# Reading a nanobody interface, swap by swap

The starting design was a 122-residue nanobody set against a response regulatory domain-containing protein from Cyanobacteriota.

Target sequence: MSTTLMGTILIVEDTLSELELMSHYLRESGYNVINAIGAKEALNKVLEQKPDVIVTDVVMPGMSGFELCRRLKTHPVTEKIPIVICSSKNQEIDRLWGMKQGADAYLTKPFTREQILRAIKSVAL

Starting nanobody: QVQLVESGGGMVQPGGSLRLSCAASGFTSSHYAMSWVRRAPGKGPEWVSTIWFDGDGTYYADSVKGRFTISRDNAKNTLYLQMNSLKPEDTALYYCARIVEFAVSPTEYDYWGQGTQVTVSS

Predicted starting complex, target first:
Amino acid sequence: MSTTLMGTILIVEDTLSELELMSHYLRESGYNVINAIGAKEALNKVLEQKPDVIVTDVVMPGMSGFELCRRLKTHPVTEKIPIVICSSKNQEIDRLWGMKQGADAYLTKPFTREQILRAIKSVAL
Amino acid sequence: QVQLVESGGGMVQPGGSLRLSCAASGFTSSHYAMSWVRRAPGKGPEWVSTIWFDGDGTYYADSVKGRFTISRDNAKNTLYLQMNSLKPEDTALYYCARIVEFAVSPTEYDYWGQGTQVTVSS
């Protein structure tokens, strides 16, 4: 049982080298990838392009990925879009904290290609 | 106008029990994740326990698991810490703290009380 439709992933990451790496992993796997370097740009792009999954870093200038997550989950247009949080915080309490912000999955840095793909697939469909 | 006031500290022998209270005002405490944090003499703050947003679970530092219980009474806007089987190393000034909304880590606090002293000794 597999779909041939890959879908569109929005990656929100302020560190350009990390953004490019994630984009590369996902494009190689057949996803359409939209990039944002911050939460404000991400909010605009979510409304314009309606991605199937959002992958966001937590630590970003201005609005954090957690605030972005809460805003998206409380907006009627965007509330059903799954969100994967990426963070270097790897303790169980950090994961629980991220999930309480409304995240659908929590991915710790550093991660492999397989780990990000698995995280996206776990919340997609 | 946010205020947190701790009480219930005191002196107790090893193995004893105490229940700490934290009265919150100026905000609805059940809308925030809240923590107990302690500061032993000459040491920095040590996280003890967190209670999540309204209706959610609790989490504890390994050093207090099975001995301490965090809870809240929403009608009284009050946070509690039941401390059982107290040890000399539990001696500290205990603070109630509010976790910063959208903090990167649940150990970032924006408001603290004055603390209540717990002393465990023979």

Every structure and outcome here was computed, not measured, with changes in binding judged by how a structure prediction model scored each variant's interface.

The nanobody sat mainly on a target helix bearing I93, L96, W97 and K100. Binder A33, W52, F53, I99 and P106 surrounded target W97, while binder W47 and Y59 helped cover target I93. The binder's CDR3 loop reached further, placing F102 against target F66, E67 and R70, and V104 against target loop residues V58, V59 and K89.

All swaps were in the binder. Each mutant was made from, and compared with, the parent, meaning the best design up to that point.

## 1. D56E/F102H

Binder D56, in CDR2, had no consistent partner, whereas F102 lay against target F66, E67 and R70. The mutant scored below the parent and could not be placed with confidence. Histidine is smaller and more polar than phenylalanine and may have covered that patch less well, but the two swaps' effects could not be separated.

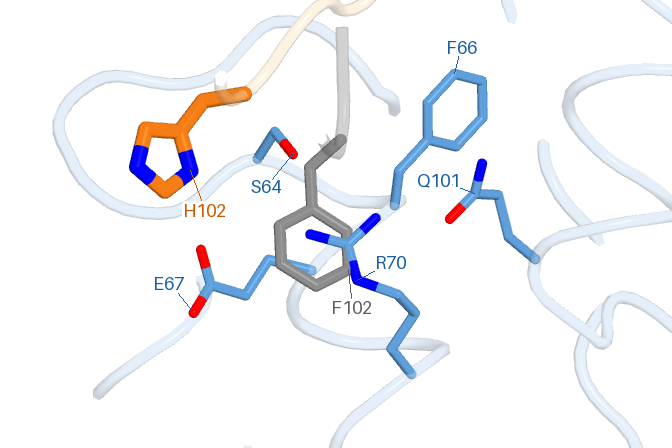
F102H, with the old side chain in gray, the new one in orange, and target S64, F66, E67, R70 and Q101 in blue. In every panel, a dashed line is a polar contact in that particular model; only those that persist from model to model count as bonds in the text.

## 2. T50I

In CDR2, binder T50 only grazed target I93. The modelled interface improved greatly, and this mutant became the parent. I50 now rested against target I93, and binder D56 gained a backbone hydrogen bond to target K100, although binder V104 lost target V58. Isoleucine keeps threonine's branching but replaces its hydroxyl with a larger hydrocarbon group, probably a better match for a nonpolar neighbour.

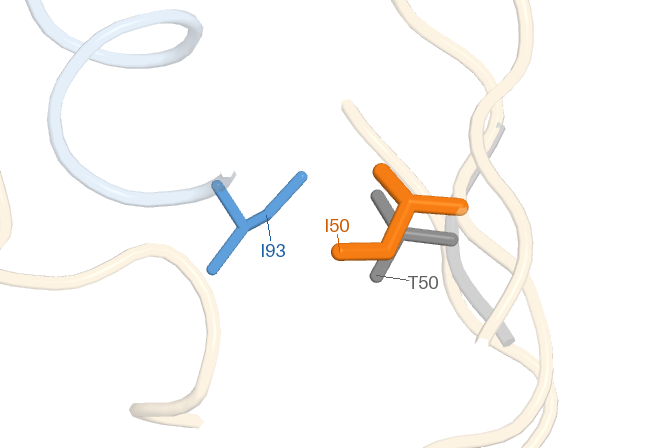
T50I beside target I93.

## 3. F102M

Methionine replaced the CDR3 ring that met target F66, E67 and R70. The result scored far below the parent. M102 kept those partners, but binder E101 lost a salt bridge to target R70, and binder V104 exchanged target K89 for V58. A flexible chain may have supported the loop less well than a flat ring.

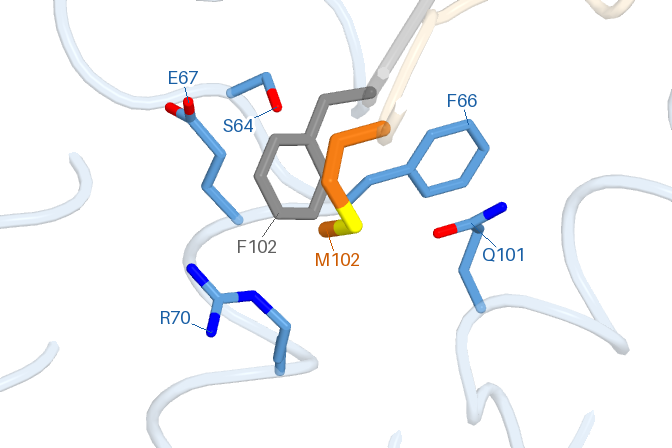
F102M among target S64, F66, E67, R70 and Q101.

## 4. I99Y

Binder I99, near the start of CDR3, leaned on target W97. With tyrosine there, the modelled interface deteriorated sharply. No reliable placement emerged, so the reason is a guess: a long, hydroxyl-tipped ring may not have fitted the crowded space around that tryptophan.

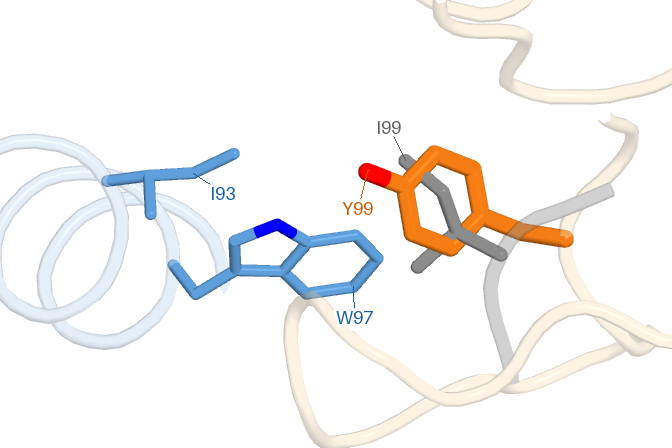
I99Y with target I93 and W97.

## 5. G57I

Binder G57, in CDR2, made only glancing contact with target K100. The isoleucine mutant fell far below the parent. I57 lay against that lysine, which gained a salt bridge with binder D54 but lost its backbone hydrogen bond with binder D56. These contacts did not explain so large a drop. Glycine allows backbone angles that isoleucine resists, so loop strain was one possibility.

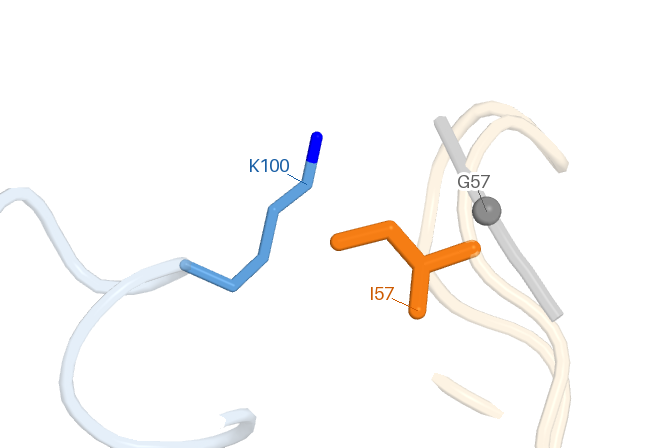
G57I next to target K100.

## 6. P106L

The ring of binder P106, in CDR3, touched both target I93 and W97. Swapping in leucine made the modelled interface deteriorate badly. L106 kept both partners and some neighbours gained contacts, but binder I99 left target W97, D56 lost its hydrogen bond, and E101 lost its salt bridge. Proline's compact, constrained shape probably helped position the loop.

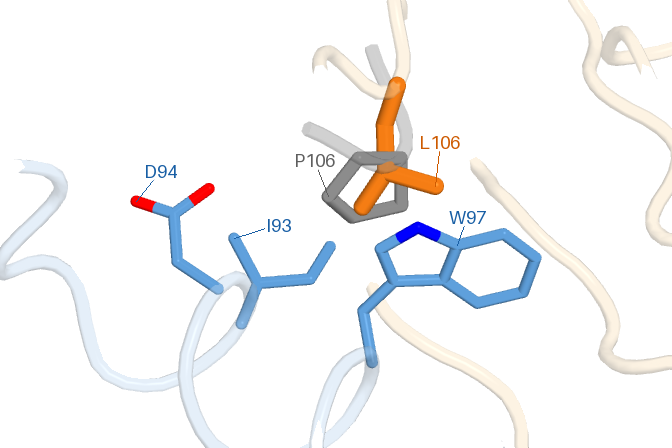
P106L with target I93, D94 and W97.

## 7. V104P

In the parent's CDR3, V104 rested on target K89. The proline mutant scored above the parent and took its place. P104 reached target V58 and V59 as well as K89, and binder S105 also settled against that lysine, though binder D56 lost its hydrogen bond. Proline may have held the loop in a shape suited to this surface while keeping the contact nonpolar.

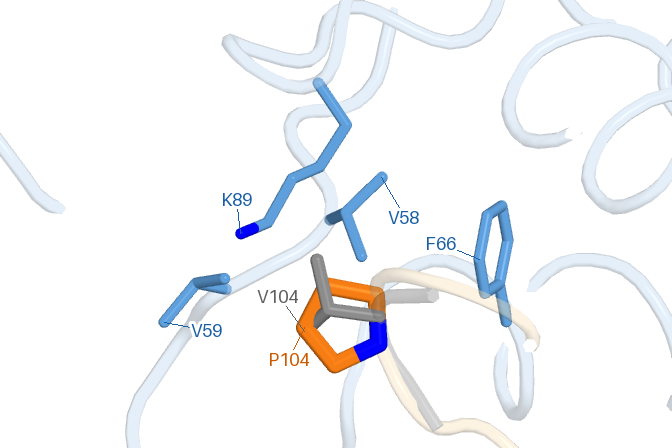
V104P among target V58, V59, F66 and K89.

## 8. F102W

Binder F102, still against target F66, E67 and R70, was enlarged to tryptophan. The modelled interface deteriorated. W102 found no additional partner, and binder P104 slipped off target V58. In this parent, the larger ring may have nudged the loop without offering anything in return.

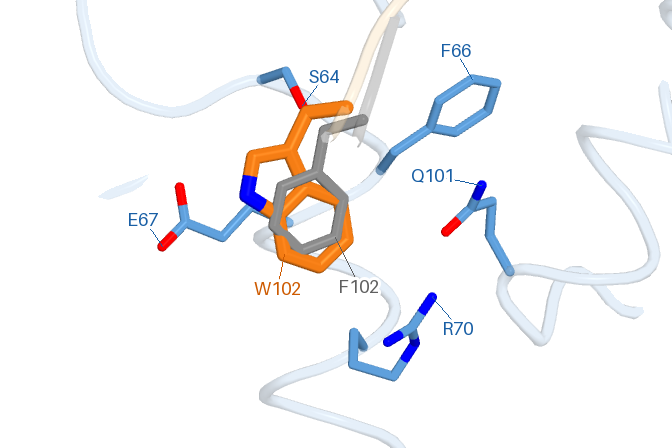
F102W with target S64, F66, E67, R70 and Q101.

## 9. S29F/V100P

Binder S29, in CDR1, had no lasting contact with the target, and V100, in CDR3, just brushed target W97. Together the swaps improved the modelled interface, and both were carried forward.

Neither new side chain added a contact. Elsewhere, binder E101 gained a backbone hydrogen bond to target Q101 and binder E108 a salt bridge to target K89, while binder P104 lost target V58. The benefit was probably indirect, through loop shape, and could not be assigned to either swap alone.

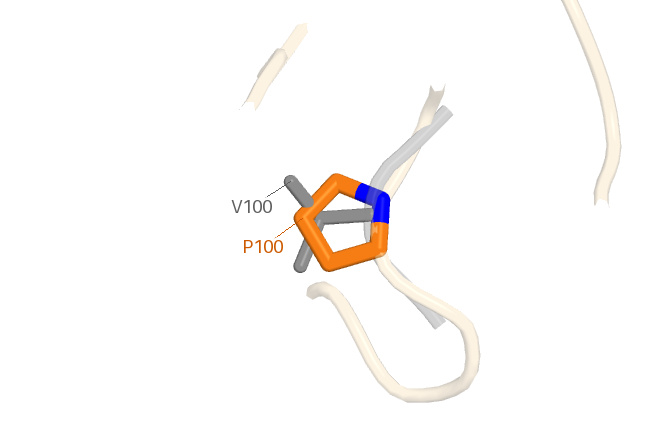
V100P, with no target residue near enough to be drawn.

## 10. W52F/P104A

Binder W52, in CDR2, spanned target L96, W97 and K100, while binder P104 met target V59 and K89. This pair of swaps scored below the parent. F52 no longer reached target L96, and A104 merely skimmed the surrounding surface. Both side chains had shrunk, so looser packing was a plausible cause, with either or both responsible.

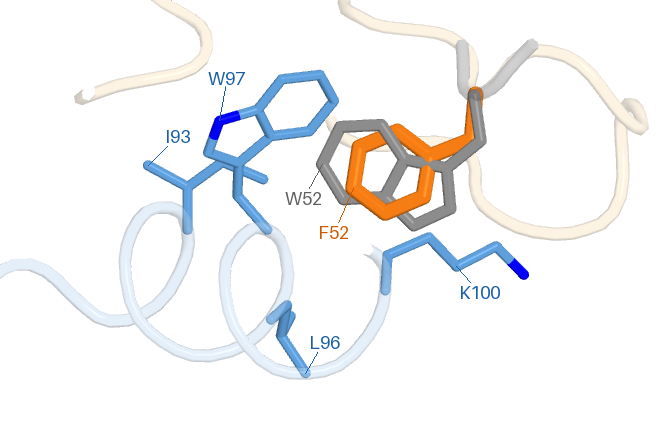
W52F beside target I93, L96, W97 and K100.

## 11. E101M

In CDR3, binder E101 formed a salt bridge with target R70 and a backbone hydrogen bond to target Q101. The mutant scored about level with the parent, which was retained. M101 lay along the arginine and preserved the backbone bond. Nonpolar contact may have compensated for the lost charge pair, or the salt bridge may have contributed little.

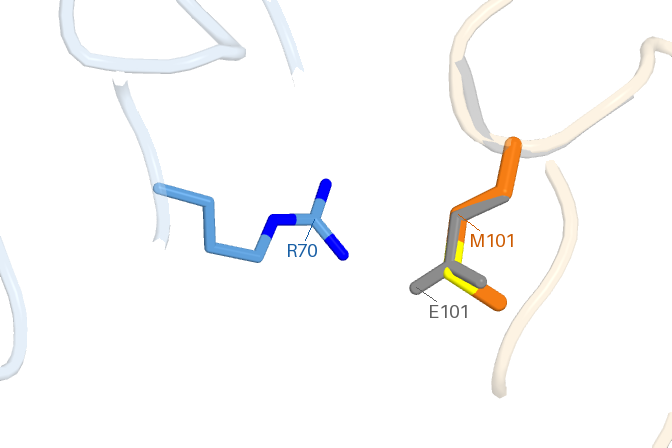
E101M next to target R70.

## 12. A103F

Binder A103, also in CDR3, hydrogen-bonded to target W97 through its backbone. With phenylalanine in its place, the modelled interface deteriorated. The bond survived and binder P104 regained target V58, so the contacts offered no clear explanation. The added ring found no target partner and may simply have been awkward for the loop.

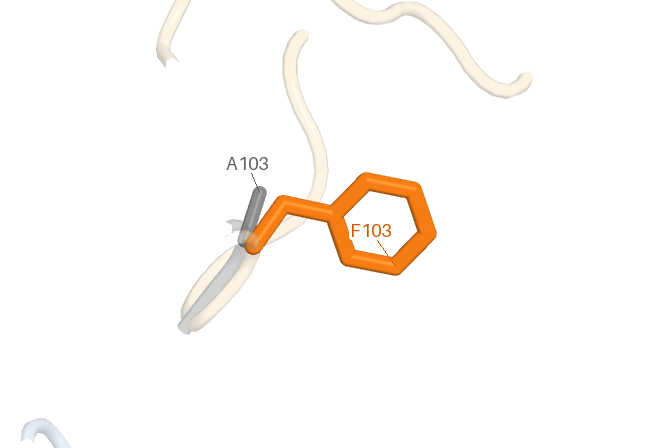
A103F, with no target residue within drawing range.

## 13. F102W

Tryptophan again replaced binder F102 against target F66, E67 and R70, now in a parent carrying S29F/V100P. The modelled interface was essentially unchanged, and the swap was not kept. W102 additionally reached target Q101, while binder E101 lost its backbone bond to that residue, perhaps an even trade. Comparison with mutant 8 suggested that the cost of a swap depended on the rest of the binder.

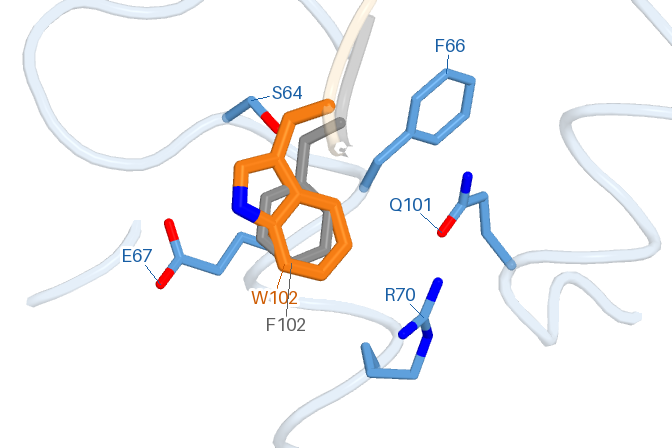
F102W in this parent, with target S64, F66, E67, R70 and Q101.

## 14. F53W/I99V

Binder F53, in CDR2, lay against target K100, and binder I99 against target W97. The mutant scored far below the parent, and its position on the target was uncertain. Extra bulk at binder position 53 or a gap at 99 could have disturbed the fit. The latter would agree with mutant 4 in suggesting a narrow size preference, but I99V was not tested alone.

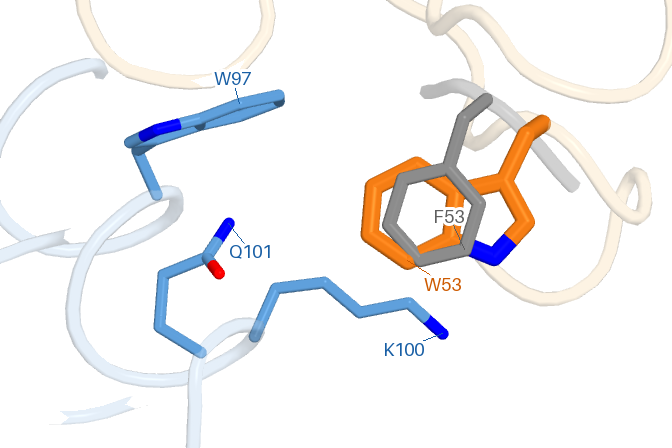
F53W with target W97, K100 and Q101.

## 15. Y59G/F102L

Binder Y59, in CDR2, covered target I93 and L96, and binder F102 covered target F66, E67 and R70. The modelled interface deteriorated severely, leaving no trustworthy arrangement to inspect. Removing aromatic rings from separate patches probably cost too much packing, although each swap's share was unknown.

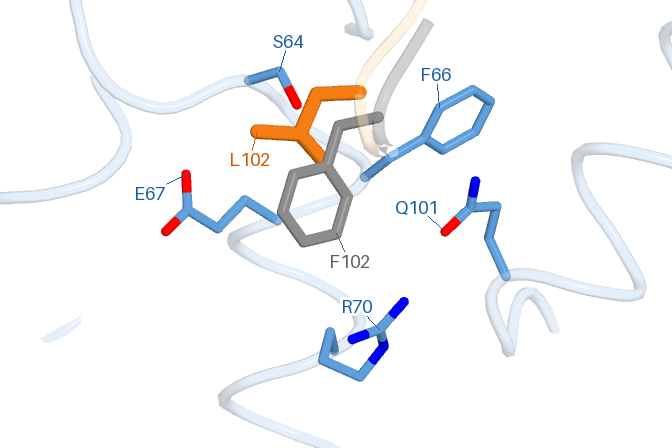
F102L, with the mutant laid onto the parent's pose, beside target S64, F66, E67, R70 and Q101.

## What this target wants from a binder

The best design was mutant 9, which carried S29F/T50I/V100P/V104P. It scored far above the start, and its interface was predicted with confidence.

Final nanobody: QVQLVESGGGMVQPGGSLRLSCAASGFTFSHYAMSWVRRAPGKGPEWVSIIWFDGDGTYYADSVKGRFTISRDNAKNTLYLQMNSLKPEDTALYYCARIPEFAPSPTEYDYWGQGTQVTVSS

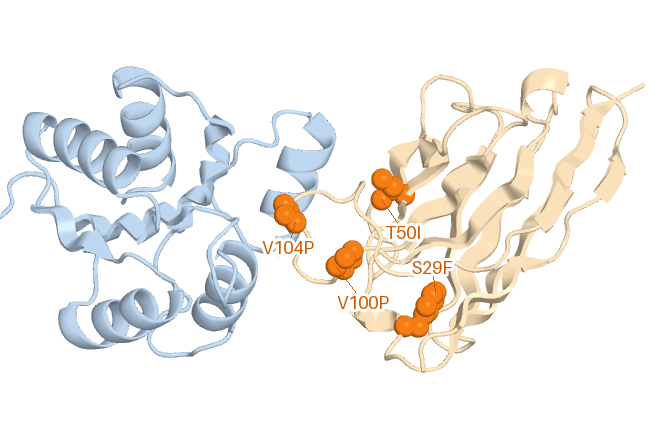
The whole final complex, with the target pale blue, the binder pale orange, and side chains that differ from the start as orange spheres.

The predictions favor a close, largely nonpolar fit around target I93, L96 and W97. On the binder, that means isoleucine at 50 and 99, proline at 106, and aromatic residues at 52 and 59, although those last two were changed only in double mutants. Binder A33 and W47 complete the patch and were never varied.

Along the binder's CDR3, they favor phenylalanine at 102 against target F66, E67 and R70, a small alanine at 103, and proline at 104 against target V59 and K89. Binder F29 and P100 are favored as a pair, despite little direct contact. Salt bridges join binder D54, E101 and E108 to target K100, R70 and K89, respectively, but methionine served about as well at binder position 101, and the other two charges went untested.

The binder swaps to avoid, on these predictions, are bulky replacements at 57, 99, 103 and 106, and loss of the aromatic ring at 102, where even tryptophan at best matched phenylalanine.